# Mutating a nanobody against Ignisphaera aggregans thioredoxin

Target, thioredoxin from Ignisphaera aggregans: MHGRCNVVIGNKYEDFESNSEVSKILDRIVSEYSRGSNLGRNACCNIPLNGVIFAKSYREFIDALESCKVVFVLITTTHCPYCKLFKPIFYRTAEQYSSKAAFIEVNADFVPEAALMFNVYSTPTTVVLIDGKVADGLIGYIPANYFKEYIDNLLDDIKCIQS

Starting nanobody, numbered sequentially along its chain: QVQLQESGGGLVQPGGSLRLSCAASGRTISDDDMSWFRQAPGKEREFVAVAYAEDGDTFYADSVQGRFTVSRDDAKNTVYLQMNSLKPEDTAVYYCAIIGDASREDGQDYWGQGTQVTVSS

Computed backbone of the complex, before any changes:
Amino acid sequence: MHGRCNVVIGNKYEDFESNSEVSKILDRIVSEYSRGSNLGRNACCNIPLNGVIFAKSYREFIDALESCKVVFVLITTTHCPYCKLFKPIFYRTAEQYSSKAAFIEVNADFVPEAALMFNVYSTPTTVVLIDGKVADGLIGYIPANYFKEYIDNLLDDIKCIQS
Amino acid sequence: QVQLQESGGGLVQPGGSLRLSCAASGRTISDDDMSWFRQAPGKEREFVAVAYAEDGDTFYADSVQGRFTVSRDDAKNTVYLQMNSLKPEDTAVYYCAIIGDASREDGQDYWGQGTQVTVSS
């Protein structure tokens, strides 16, 4: 319950309807992923990845969501000490698994749509997507051993070709 | 009952050194990531350093990188913070912590009471 920071969203985003907007965005991602599968190999990732993708804008964030079948989205805020504590674990884990999954960092102070899209109200939070669908939300700090075990168990069920 | 007790704070001149200790009781810390935070008057608590349980890795805030060293002695159930080349802006109450993991059964944070470090001429 402790060890988290609140996400504060400005009033210009009050009209963002998370269910409708999320459904449209995720439907497009799922459609594009199905088209890729129909046209080629069952690859884990669409492009070679090395480490974390740092999404600095909404467009960068949306594009990054399409990079792999399995995506981990770390949502942060600028002055959150618990985000600072968790980032090295996320970065090291991304280096270990980047051939199998995408790891995206996005700061909700600059890209509040990322927090709104997934109903994220505290940071750090790691959203897990599989084939464009939200599979899980890991709230708070995650020690390295537990994160690796989580990923290994998740990926045991994913049958795709590493890039 | 988990308790963290910091010690080793005090008054030091700029450029000086201090070594903080954090003794844990009620819990064996060998599997815990052990963190140091600090809070100056009127400011938000900030991250300083962490000693990860896995691989003996460490990580530091930019403001202390190269000056502070965190270490652990799991046999003594204790973590240390060696602070060198101290500056007035290092003045704060320093806290040892085990930050709770929301995905574990025990999601509770454990904090020490803190130890004052004052860097002043």

All structures and binding outcomes here come from computer predictions, not measurements.

## Trial 1

With p.Asp33Ile + p.Asp109Tyr, the binder is predicted to fall far behind the starting design, which remains the working design. Asp33 in CDR1 normally hydrogen-bonds to target Tyr141 and rests against it. Asp109 in CDR3 sits against target His2 and hydrogen-bonds to the Gly3 backbone. Isoleucine cannot form a side-chain hydrogen bond, and tyrosine is much bulkier than aspartate. The variant has no reliable pose, and either mutation could be responsible.

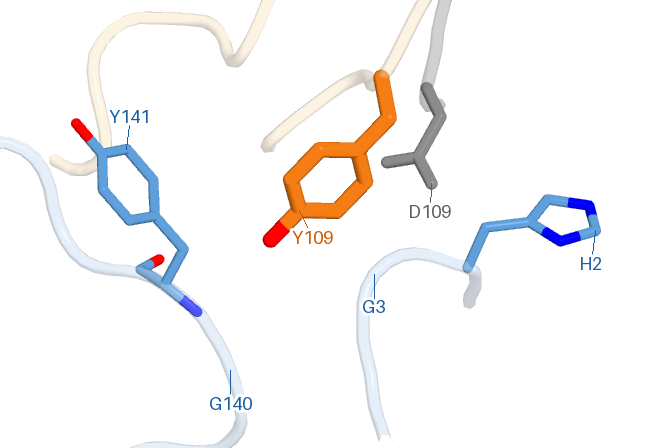
Close-up of p.Asp109Tyr overlaid on the earlier design's pose, with the old side chain gray, the new one orange, and target His2, Gly3, Gly140 and Tyr141 blue. These views use one predicted model apiece and draw its polar contacts as dashes; the description keeps to bonds found in a majority of the models.

## Trial 2

The predicted affinity of the p.Ser35Asn + p.Ile99Leu variant drops sharply, so it is set aside. Ser35 in CDR1 only grazes target Leu85, while Ile99 in CDR3 nestles against Tyr82 and Leu85 of the same helix. The variant cannot be placed with confidence. Both changes look mild, but a larger polar group or a differently branched chain may fit poorly beside this hydrophobic patch.

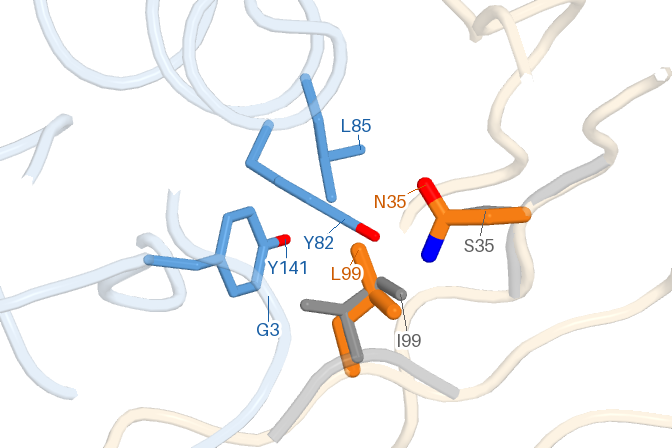
Close-up of p.Ile99Leu + p.Ser35Asn overlaid on the earlier design's pose, with target Gly3, Tyr82, Leu85 and Tyr141.

## Trial 3

The modelled interface for p.Asp57Glu is likely better than the working design's, and the mutation is carried forward. Asp57 in CDR2 forms a salt bridge with target Arg92, whereas the longer glutamate hardly reaches it in its modelled position. Elsewhere, binder Ile99 gains contact with target Tyr141, and binder Trp111 with target Tyr82. A small resettling that improves this packing may outweigh the lost bridge.

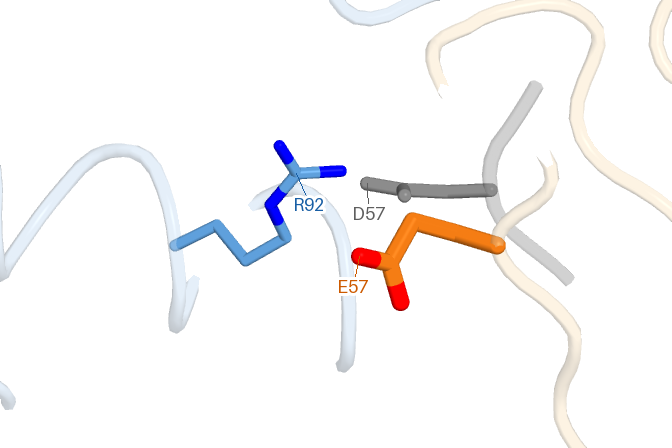
Close-up of p.Asp57Glu with target Arg92.

## Trial 4

Given p.Asp109Gly, the binder is expected to perform far worse than the working design, which stays as it is. Glycine removes the side chain that meets target His2 and the Gly3 backbone, and no dependable pose remains. This single change suggests that Asp109 anchors CDR3 to the target's N-terminus, though glycine may also loosen the loop. Losing this aspartate could be enough to explain trial 1.

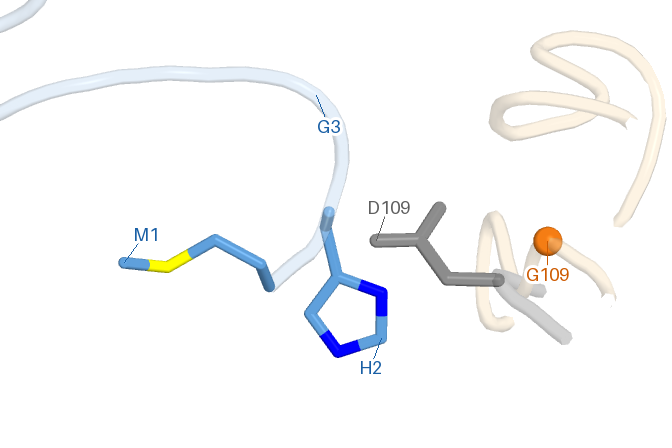
Close-up of p.Asp109Gly with target Met1, His2 and Gly3.

## Trial 5

For p.Asp101Phe + p.Ser103Gly, computed affinity rises, and both CDR3 mutations join the working design. Asp101 lies against target Ile142, Pro143 and Tyr146, a largely nonpolar setting for a charge. Phe101 keeps Pro143 and Tyr146 and trades Ile142 for Tyr141, putting an aromatic ring among other rings. Ser103 only brushes target Ile139, and Gly103 has no lasting contact. Phenylalanine is the more plausible source of the gain, but this pair does not isolate it.

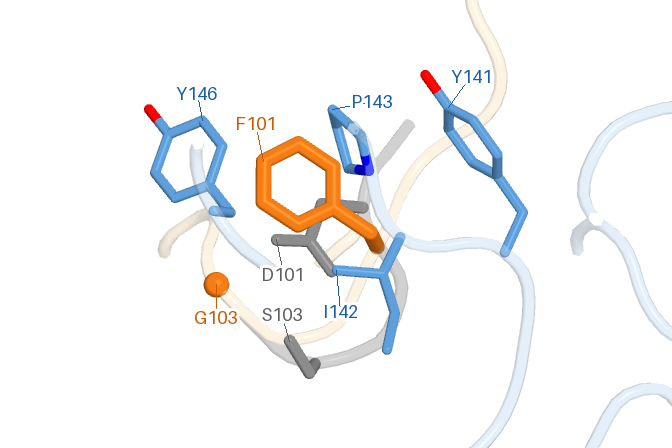
Close-up of p.Asp101Phe + p.Ser103Gly with target Tyr141, Ile142, Pro143 and Tyr146.

## Trial 6

The predicted interface with p.Ala102Pro is likely on a par with the working design's, so the mutation is not kept. Ala102 in CDR3 has no persistent target contact, while proline leans on target His2. The loop seems to tolerate the rigid ring, but an added contact does not automatically bring a benefit.

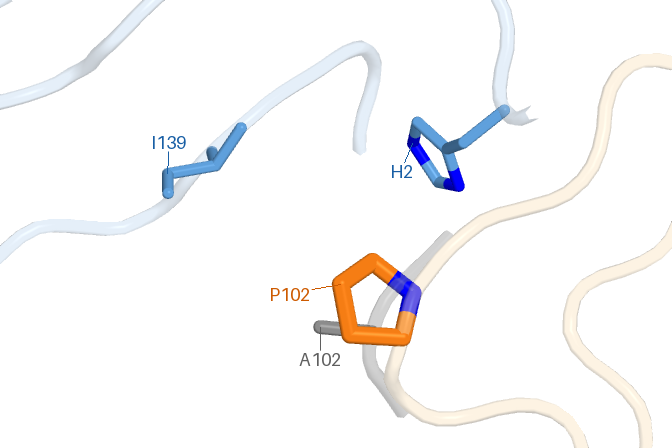
Close-up of p.Ala102Pro with target His2 and Ile139.

## Trial 7

Carrying p.Glu105Pro, the binder is predicted to perform much like the working design, which is unchanged. Neither residue at this CDR3 position engages the target consistently. That probably explains why removing a charge and constraining the backbone matter so little here.

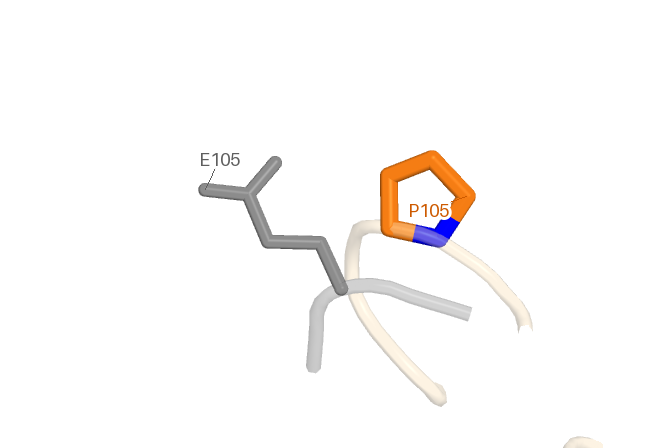
Close-up of p.Glu105Pro, with no target residue near enough to draw.

## Trial 8

The p.Asp55Gly + p.Phe59Tyr + p.Ile99Arg + p.Phe101Gly variant loses a great deal of predicted affinity and is dropped. In the working design's CDR2, Asp55 pairs with target Arg92 and Phe59 covers target Pro88. In CDR3, Ile99 meets target Tyr82, Leu85 and Tyr141, and Phe101 meets Tyr141, Pro143 and Tyr146. No trustworthy pose emerges for the variant. Putting a charge in the hydrophobic center and deleting the nearby ring are the obvious suspects, although the four effects cannot be separated.

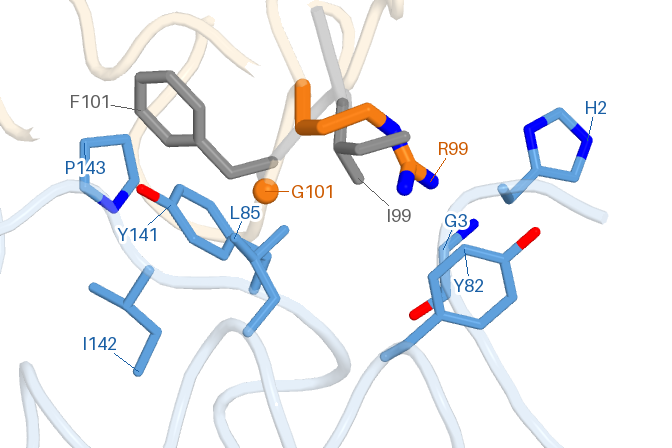
Close-up of p.Ile99Arg + p.Phe101Gly with target His2, Gly3, Tyr82, Leu85, Tyr141, Ile142 and Pro143.

## Trial 9

For p.Phe101Ala + p.Glu105Ser, the modelled interface is likely far worse than the working design's, and neither mutation is retained. Ala101 still touches target Pro143 and Tyr146 but loses Tyr141. Binder Ala102 gains a backbone-to-backbone hydrogen bond with that tyrosine, which does not make up the difference. Position 105 stays out of steady contact and has already tolerated proline, so the missing ring is the likelier cause.

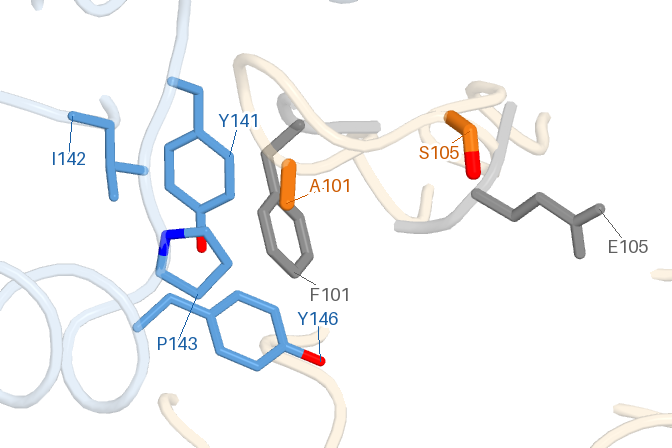
Close-up of p.Phe101Ala + p.Glu105Ser with target Tyr141, Ile142, Pro143 and Tyr146.

## Trial 10

With p.Ser35His + p.Glu54Asp + p.Gly100Arg + p.Asp109Tyr, the binder is expected to trail the working design by a wide margin, and the set is discarded. Binder Ser35 and Gly100 lightly touch target Leu85 and Tyr141, respectively, and may lack room for large replacements. Glu54 in CDR2 has a salt bridge to target Lys148, and Asp109 holds the target's N-terminus. The variant's pose is too uncertain to read. Replacing Asp109 could suffice, so this says little about the other mutations.

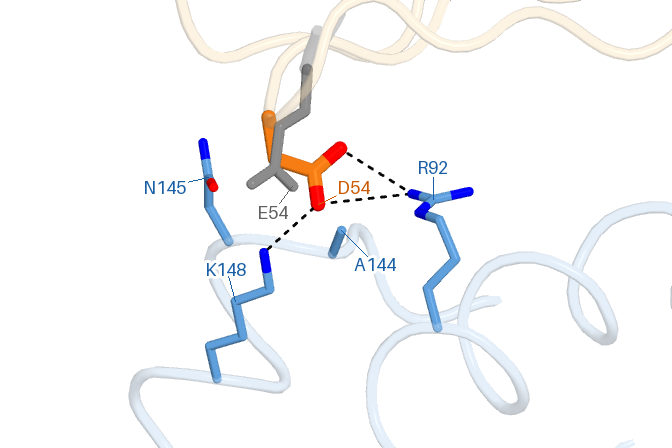
Close-up of p.Glu54Asp with target Arg92, Ala144, Asn145 and Lys148.

## Trial 11

The p.Glu54Leu + p.Asp55His variant roughly maintains predicted affinity, and the working design stands. Leu54 exchanges the salt bridge to target Lys148 for packing against Asn145. His55 gives up the bridge to target Arg92 and finds no stable partner. Losing both bridges at little cost suggests that these CDR2 charges are dispensable, perhaps because water competes for them, or because the leucine compensates.

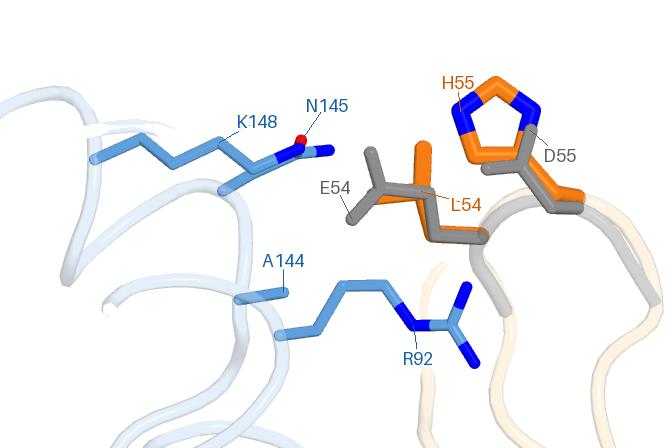
Close-up of p.Glu54Leu + p.Asp55His with target Arg92, Ala144, Asn145 and Lys148.

## Trial 12

The computed interface for p.Glu57Asp + p.Phe101Asp is likely much poorer than the working design's, so both reversions are rejected. Asp57 restores its salt bridge to target Arg92, while Asp101 retains target Pro143 and Tyr146 but loses Tyr141. Gly103 is still present and does not preserve the earlier gains on its own. The result fits a preference for aromatic packing over this salt bridge, though both reversions may contribute.

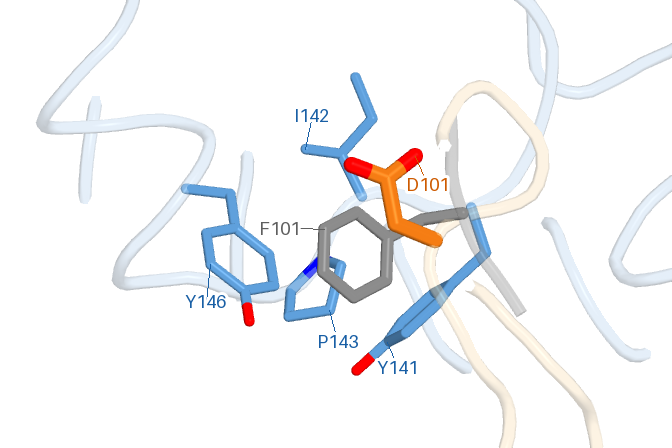
Close-up of p.Phe101Asp with target Tyr141, Ile142, Pro143 and Tyr146.

## Trial 13

After p.Tyr52Phe + p.Glu54Ser + p.Phe101Val + p.Asp109Val, the binder is predicted to do far worse than the working design, and none of these is adopted. Tyr52 in CDR2 lies against target Pro88 and Ile89 and hydrogen-bonds to the Leu85 backbone, which phenylalanine's ring cannot do. Ser54 lacks the charge to pair with target Lys148, and the valines replace the ring at 101 and the anchor at 109. With no convincing pose and so many changes, the value of the Tyr52 hydroxyl remains unknown.

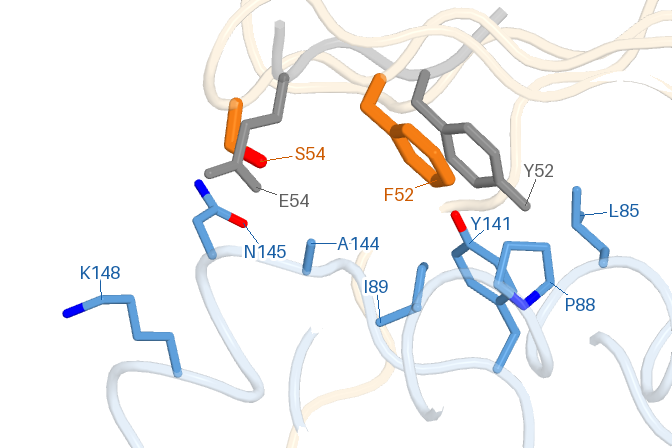
Close-up of p.Tyr52Phe + p.Glu54Ser with target Leu85, Pro88, Ile89, Tyr141, Ala144, Asn145 and Lys148.

## Trial 14

Modelled affinity falls steeply for p.Asp32Tyr + p.Phe101Ala, leaving the working design in place. Position 32 in CDR1 makes no regular target contact with either side chain. Ala101 keeps only target Pro143, losing Tyr141 and Tyr146. Binder Ala102 settles against target Gly140 and again forms a backbone hydrogen bond with Tyr141. Alanine at 101 has now fared badly with two different partners, strengthening the inference that this site needs the larger ring.

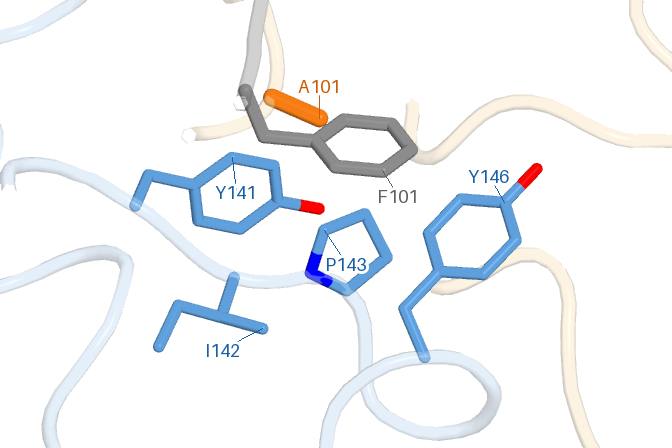
Close-up of p.Phe101Ala with target Tyr141, Ile142, Pro143 and Tyr146.

## Trial 15

The predicted interface for p.Asp33Arg + p.Gly100Ile is likely far inferior to the working design's, and the pair is not kept. Both binder positions face target Tyr141: Asp33 hydrogen-bonds and packs against it, while Gly100 just skims it. The variant has no well-defined pose. A long, positive arginine and a branched isoleucine may crowd the tyrosine, and isoleucine also restricts the backbone more than glycine does.

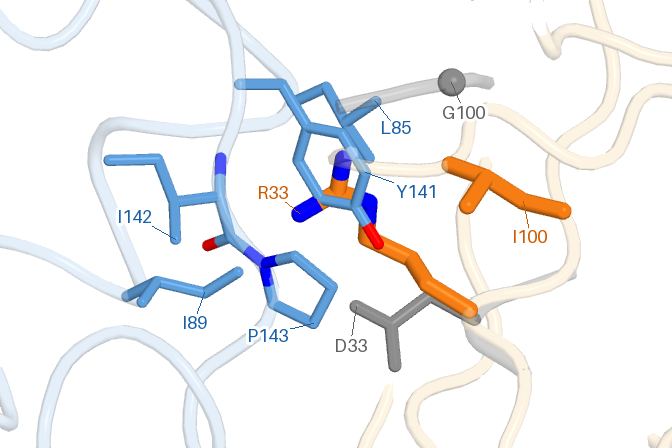
Close-up of p.Asp33Arg + p.Gly100Ile overlaid on the earlier design's pose, with target Leu85, Ile89, Tyr141, Ile142 and Pro143.

## Trial 16

With p.Glu54Asp + p.Glu57Ser + p.Glu105Pro + p.Gln108Leu, the binder is predicted to outperform the working design, and all four are carried forward. The shorter Asp54 switches its salt bridge from target Lys148 to Arg92 and packs against Ala144. Ser57, like the glutamate before it, only grazes Arg92. Positions 105 and 108 in CDR3 have no steady target contact before or after. The new arrangement at 54 is the most visible explanation, but no variant isolates it.

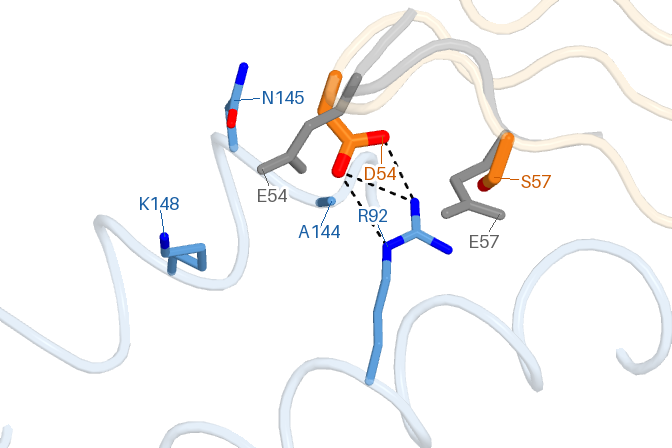
Close-up of p.Glu54Asp + p.Glu57Ser with target Arg92, Ala144, Asn145 and Lys148.

## The resulting design

The best design overall carries p.Glu54Asp + p.Asp57Ser + p.Asp101Phe + p.Ser103Gly + p.Glu105Pro + p.Gln108Leu relative to the start. It is predicted to bind far better than the starting nanobody, and its interface is modelled with confidence.

Final sequence: QVQLQESGGGLVQPGGSLRLSCAASGRTISDDDMSWFRQAPGKEREFVAVAYADDGSTFYADSVQGRFTVSRDDAKNTVYLQMNSLKPEDTAVYYCAIIGFAGRPDGLDYWGQGTQVTVSS

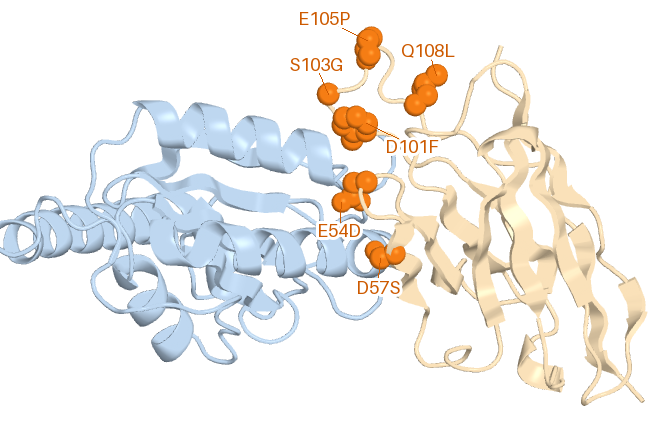
The whole final complex, with the target pale blue, the binder pale orange, and side chains that differ from the start shown as orange spheres.

## What this target wants from a binder

The predictions favor hydrophobic coverage of the target helix bearing Pro81, Tyr82, Lys84, Leu85, Pro88 and Ile89. Binder framework residues Phe37 and Phe47 provide it together with Val50, Tyr52, Phe59 and Ile99, although none is tested alone. Next to this patch, they favor an aromatic ring at binder position 101 against target Tyr141, Pro143 and Tyr146.

Among the polar contacts, binder Asp109 at target His2 and Gly3 has the clearest support. Asp33, which hydrogen-bonds to target Tyr141, also looks worth keeping, though it changes only alongside other residues. CDR2 is more adaptable: the best model pairs Asp54 and Asp55 with target Arg92, yet other variants give up salt bridges here without a predicted penalty.

The predictions argue against replacing Asp109 or putting a small or charged residue at 101. More tentatively, they disfavor altering Ile99 or enlarging Ser35 and Gly100, where the fit against the target appears to leave little room.